# Side-chain changes in a nanobody against an Acetobacter FecR domain protein

The target is a FecR protein domain-containing protein from Acetobacter.

Target sequence: MLLYKDGNYESGIVLEGHASVKGQRNSEYKILSAGEQITRNQTGQIHFSYLDTETLTRLSAWTKGQVSLDTQTISEASDIFNRYNQKQLVPSFRLADYRLSGMFDLKRPDVFALAVKAVLGGEIREDGQHIYIE

Starting nanobody, numbered sequentially along the chain: QVQLQESGGGLVQPGGSLRLSCAASGRNFSNYFMSWFRQAPGKEREFVAVALYGGAGIFYADSVQGRFTVSRDDAKNTVYLQMNSLKPEDTAVYYCAIIEPLPGNDLPYYWGQGTQVTVSS

A model of the two together, with the target as the first chain:
Amino acid sequence: MLLYKDGNYESGIVLEGHASVKGQRNSEYKILSAGEQITRNQTGQIHFSYLDTETLTRLSAWTKGQVSLDTQTISEASDIFNRYNQKQLVPSFRLADYRLSGMFDLKRPDVFALAVKAVLGGEIREDGQHIYIE
Amino acid sequence: QVQLQESGGGLVQPGGSLRLSCAASGRNFSNYFMSWFRQAPGKEREFVAVALYGGAGIFYADSVQGRFTVSRDDAKNTVYLQMNSLKPEDTAVYYCAIIEPLPGNDLPYYWGQGTQVTVSS
């Protein structure tokens, strides 16, 4: 179960398996399955909801060290990798706006760069702290 | 020597499905990228889908996302392309490409001969 705070709300999301949750006032238990979300608002009211498939996939990928792209530009994908890696992806202006969908290992920006080169062309240049895709 | 053989092309109605296969031989390709490209008449060859080695990733061209699924079977040295909800604009010669992901800028590509996919009423 993934727990987080989003603005004025506290939320719990079951990514896989089951979790039991207890209601505050009536002590009832509810068993949540994968894709279910519980949200507590600032007045203490509890709401149950379902995540859409895309959001659940994206959150599950993050917990497994993966990044899920859905029609993202190479620039947007590079920003995601750059948040979590020492080596920084720098796509050229020619490639930056090309859109891709898929799932990638967040810890391997080098493999992402090779994949971009392999399917879109260009050159890879490294300078110790950067991976340029030109 | 490395050889790639595509199969599964043909004529299909709009909305139909086809499954392409590309069997590779000559070495173990488990550490290679396995991909599909296509070329329509009068157009440049374009990327369709790639399956990276070791589960490192899969990605698709925007034009086929949600309709096509690439997969690989490393034990058989084979890459597949499941094509669903086919449209006339998917008509092309489909090429298997296996790519050695080496450091540097001159990546070795191994191309198949191509298989024709025609989507027409």
């Amino acid at each position: 179960m993934l727990l987080y705070k989003d603005g004025n709300y506290e939320s719990g999301i079951v990514l896989e398996g089951h979790a039991s949750v207890k209601g505050q006032r009536n002590s009832e238990y509810k068993i949540l399955s994968a894709g279910e979300q519980i949200t507590r608002n600032q007045t203490g009211q509890i709401h149950f909801s379902y995540l859409d498939t895309e959001t659940l996939t994206r959150l599950s990928a993050w917990t497994k060290g993966q990044v899920s792209l859905d029609t993202q530009t190479i620039s947007e994908a590079s920003d995601i990798f750059n948040r979590y890696n020492q080596k920084q992806l720098v796509p050229s202006f020619r490639l930056a706006d090309y859109r891709l969908s898929g799932m990638f290992d967040l810890k391997r920006p080098d493999v992402f760069a090779l994949a971009v080169k392999a399917v879109l062309g260009g050159e890879i240049r490294e300078d110790g702290q950067h991976i340029y895709i030109e | 020597q490395v050889q790639l053989q595509e199969s599964g092309g043909g004529l299909v109605q709009p909305g139909g499905s086809l499954r392409l296969s590309c069997a590779a031989s000559g070495r173990n390709f488990s550490n290679y990228f396995m991909s599909w490209f296509r070329q329509a008449p009068g157009k440049e060859r374009e990327f369709v889908a790639v399956a990276l080695y070791g589960g490192a990733g899969i990605f698709y061209a925007d034009s086929v996302q949600g309709r096509f699924t690439v997969s690989r079977d490393d034990a058989k040295n084979t890459v597949y392309l499941q094509m669903n909800s086919l449209k006339p604009e998917d008509t092309a010669v489909y090429y298997c490409a296996i790519i050695e992901p080496l450091p540097g800028n001159d990546l070795p590509y191994y191309w198949g001969q191509g298989t024709q996919v025609t989507v027409s009423s």

Every structure and binding effect here is a computed prediction, and none has been measured.

1. D106N likely makes the nanobody neither tighter nor looser than the starting design, our first template. In the binder's CDR3, D106 only grazes target K117, and the asparagine finds no lasting partner. The charge seems to matter little here, and we keep the template.

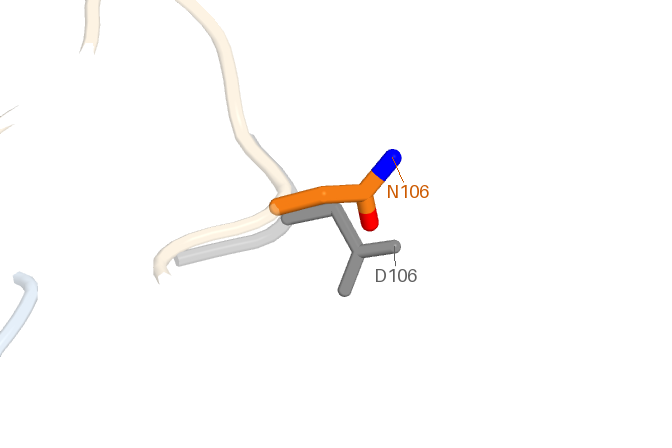
D106N, with the old side chain gray and the new one orange; target residues, blue in close-ups, are too distant to appear here. These views use one predicted model apiece and draw its polar contacts as dashes; the discussion ignores those that don't recur across predictions.

2. F33V with Y109F probably lowers predicted affinity sharply. In the template, F33 of CDR1 rests against V111, L114, A115 and A118 on a target helix, while Y109 of CDR3 touches A118 and hydrogen-bonds to its backbone. The variant cannot be placed reliably on the target. Valine's short reach or the missing tyrosine hydroxyl could be responsible, but we cannot separate them, and we keep neither change.

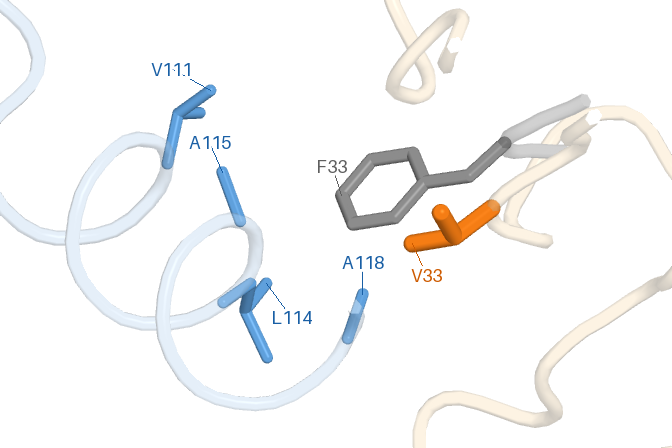
F33V, with target residues V111, L114, A115 and A118.

3. The F59L variant is predicted to bind more strongly than the template. In CDR2, F59 meets target strand residues L100 and F104 and helix residues A115 and V119. Leucine keeps all but V119, while binder F33 and Y53 let go of target V111. These losses do not explain a gain, though a smaller hydrophobic side chain may sit more comfortably between strand and helix. This variant becomes the template.

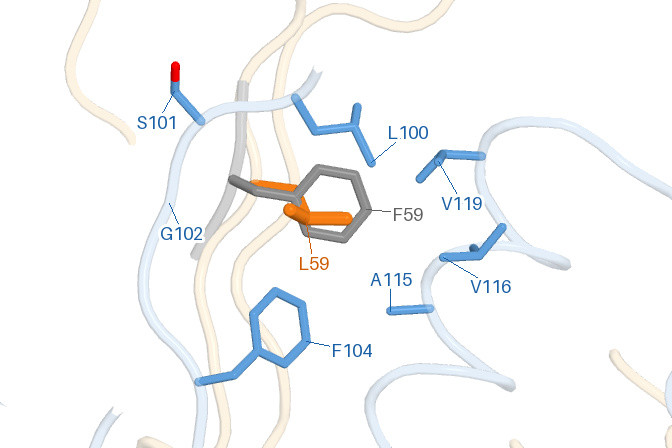
F59L among target residues including L100, F104, A115 and V119.

4. Per the model, I99W probably impairs recognition of the target severely. At this CDR3 position, isoleucine and tryptophan both touch target A118. Binder F33 regains target V111, but binder V50, N105 and L107 lose their packing against target V119, I124 and A118, respectively. The bulky ring plausibly unsettles the surrounding interface, so I99 stays.

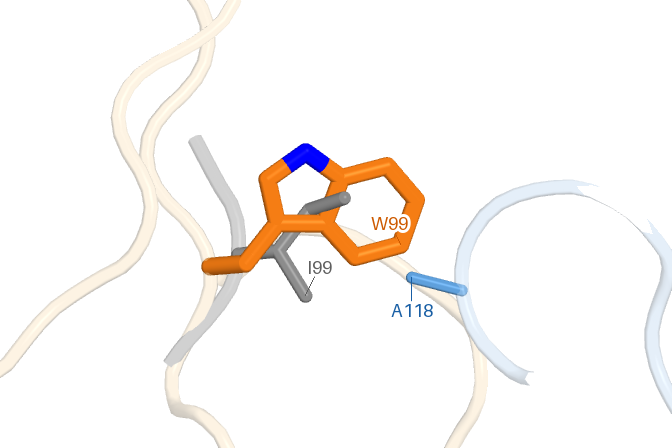
I99W beside target A118.

5. V50L with N105L likely makes a looser binder than the template, as modelled. In CDR2, L50 adds target A115 to the existing V119 contact. In CDR3, L105 lies against target L114 and I124 and keeps its backbone hydrogen bond to K117, but loses asparagine's bond to the I124 backbone. Elsewhere, binder F47 and D62 gain target L100 and T71, while binder A56 loses its backbone bond with target D105. The lost hydrogen bonds may outweigh the gains, though neither change is isolated. Both are dropped.

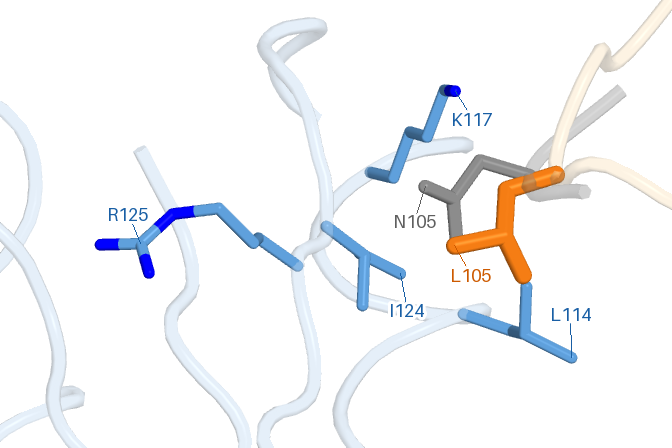
N105L, with target residues L114, K117, I124 and R125.

6. L107F with Y109Q probably lowers computed affinity. The template's L107 leans on target K117 and A118, and its Y109 holds A118 through packing and a hydrogen bond. Neither replacement keeps a steady hold, and binder F33, V50 and N105 also lose contacts. Binder L59 and P103 pick up others along the helix, apparently too little to compensate. We cannot apportion the loss between the changes, and the template stands.

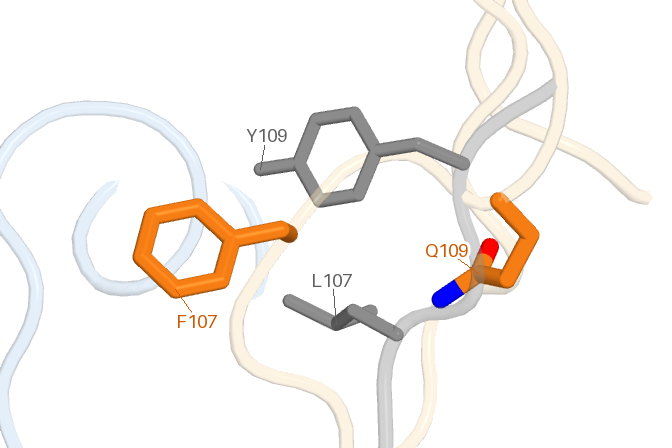
L107F and Y109Q, with the old binder laid onto the new pose and no target residue near enough to draw.

7. The N105W variant is expected to bind about as strongly as the template. Tryptophan keeps the backbone bond to target K117, gives up the hydrogen bond to I124, and spreads across target D110, L114, I124, E126 and I131. Binder F47 and L107 also gain target L100 and L114. Broader packing may just repay the lost polar bond, and we stay with asparagine.

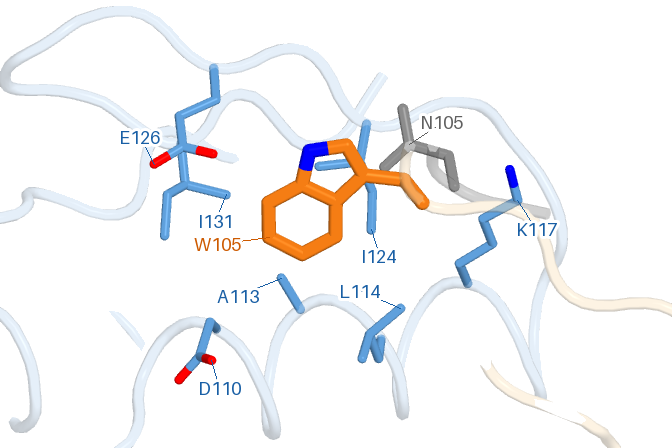
N105W among target residues including D110, L114, K117, I124, E126 and I131.

8. Per the model, L59D probably damages recognition badly. The template's leucine nestles against target L100, F104 and A115, whereas the aspartate variant has no dependable bound structure. Burying a charge in this hydrophobic patch would presumably be costly. We keep leucine.

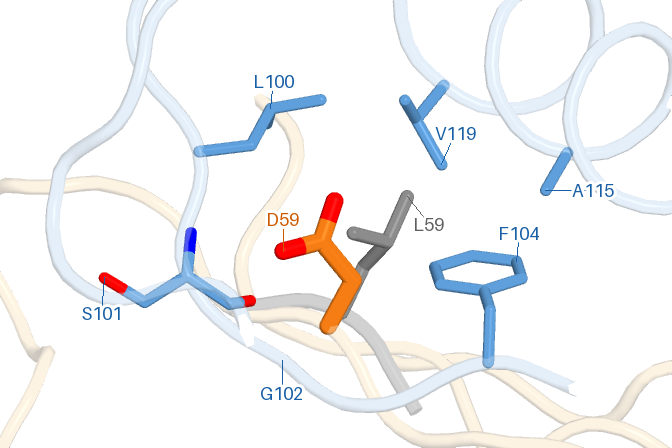
L59D laid onto the earlier design's pose, with target residues including L100, F104, A115 and V119.

9. F33M with P103E likely makes a tighter binder than the template in the prediction. Binder M33 touches target L114 and A118, as phenylalanine does, and position 103 in CDR3 has no stable contact before or after. Binder F47, D62 and L107 gain target L100, R99 and L114, respectively, while binder A56 loses its backbone bond with target D105. Flexible methionine may let the interface settle, or replacing proline may relax the loop; neither can take sole credit. Both enter the template.

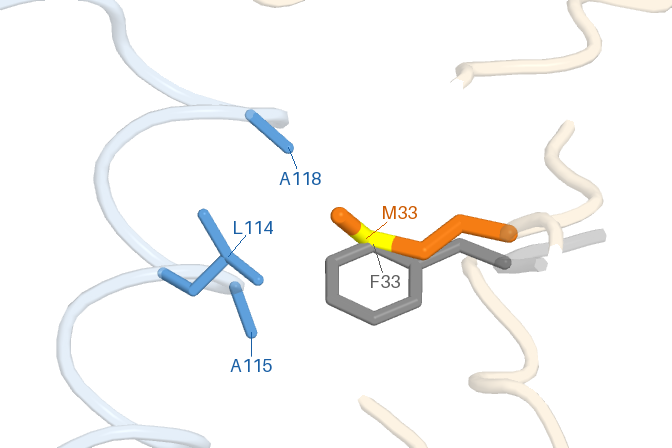
F33M, with target residues L114, A115 and A118.

10. The reversal L59F probably cuts predicted affinity steeply. The ring keeps leucine's partners and also reaches target F112. Binder L52 and A56 gain target V111, and the A56 bond to target D105 returns, but binder F47, V50 and D62 lose target L100, V119 and R99. As the earlier comparison suggests, this site seems to accommodate leucine better than a ring, so the template is unchanged.

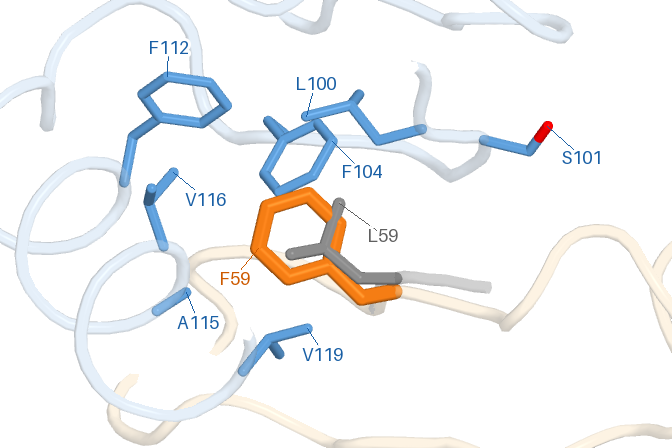
L59F among target residues including L100, F104, F112 and A115.

11. The I58F variant is computed to bind far less strongly than the template. This CDR2 residue pairs backbone to backbone with target M103. Phenylalanine preserves that bond and adds packing against target G102 and M103, so the contacts do not explain the drop. I58 stays.

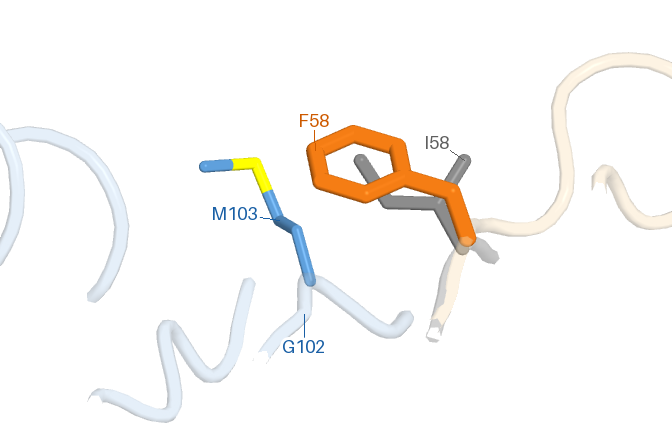
I58F beside target G102 and M103.

12. Per the model, A56L with L59F probably impairs recognition greatly. In CDR2, A56 only brushes the target, whereas L56 touches target D105 and V111 and forms a backbone bond with D105. Binder F59 adds target F112, V116 and V119, but binder F47 and D62 again lose target L100 and R99. Since L59F alone is already very costly, we can say only that A56L does not rescue it. Neither is kept.

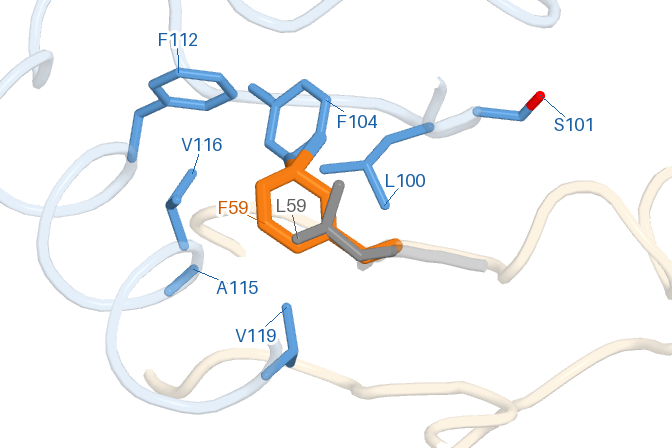
L59F, with target residues including L100, F104, F112, V116 and V119.

13. G57P likely makes a much looser binder than the template, as modelled. Binder G57 lies lightly against target M103 and F104, and the proline variant yields no trustworthy placement. Proline restricts the backbone and lacks an amide hydrogen, so it may distort the stretch of CDR2 that pairs with the target strand. We keep glycine.

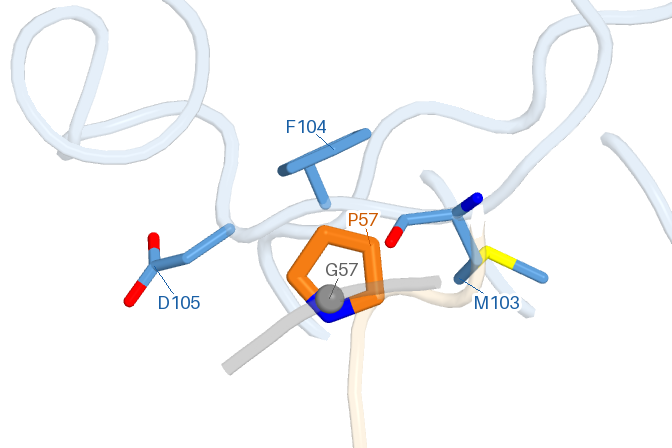
G57P laid onto the earlier design's pose, with target M103, F104 and D105.

14. N105V probably lowers predicted affinity. In this template, N105 hydrogen-bonds to target K117, E123 and the I124 backbone. Valine retains only its own backbone bond to K117. Binder I99 gains target A118 and binder G104 bonds to target K117, but these apparently cannot replace the amide's polar network. The template stands.

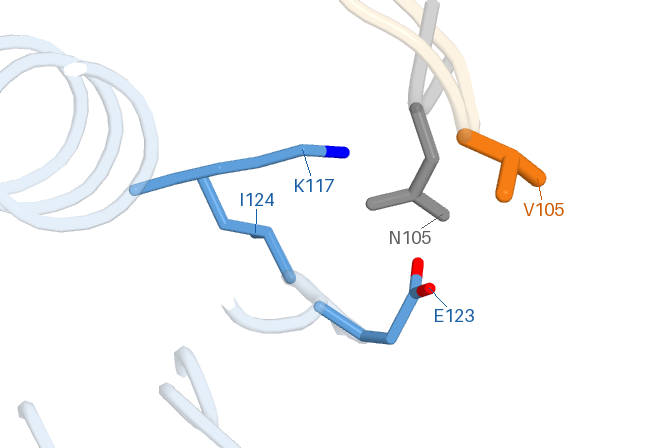
N105V, with target residues K117, E123 and I124.

15. The variant carrying I58T and N105G is predicted to bind far less strongly than the template. Binder T58 keeps the backbone pairing with target M103, while G105 keeps only the backbone bond to target K117. Binder F47 and D62 also lose target L100 and R99. Removing asparagine's side chain plausibly contributes, but threonine's share is unknown. Both changes are dropped.

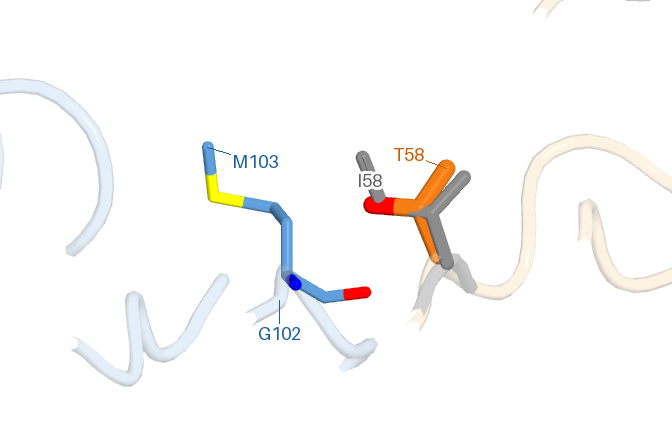
I58T beside target G102 and M103.

The best design overall is variant 9, carrying F33M, F59L and P103E. It is predicted to bind better than the starting nanobody, with moderate confidence in the modelled interface.

Final sequence: QVQLQESGGGLVQPGGSLRLSCAASGRNFSNYMMSWFRQAPGKEREFVAVALYGGAGILYADSVQGRFTVSRDDAKNTVYLQMNSLKPEDTAVYYCAIIEPLEGNDLPYYWGQGTQVTVSS

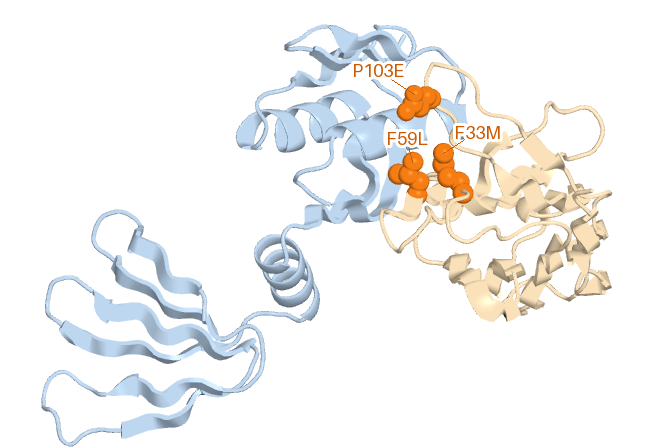
The whole final complex, with the target pale blue, the binder pale orange and side chains that differ from the start as orange spheres.

So what does this target want? Along its strand, the predictions favor backbone pairing of binder I58 and Y60 with target M103 and S101, with glycine retained at binder position 57. Between strand and helix, they favor leucine at 59 against target L100, F104 and A115, supported by the binder's hydrophobic F47, V50 and L52.

Along the helix, they favor binder M33, tested only together with E103, and retaining L107 and Y109 around target A118. Binder position 105 is well served by asparagine, which bonds to target K117, E123 and I124, although tryptophan's broad packing does about as well.

The predictions argue against aspartate or phenylalanine at binder position 59, proline at 57, phenylalanine at 58, tryptophan at 99 and valine at 105. They also caution against adding bulk simply to touch more of the target, since several variants do so and lose predicted affinity.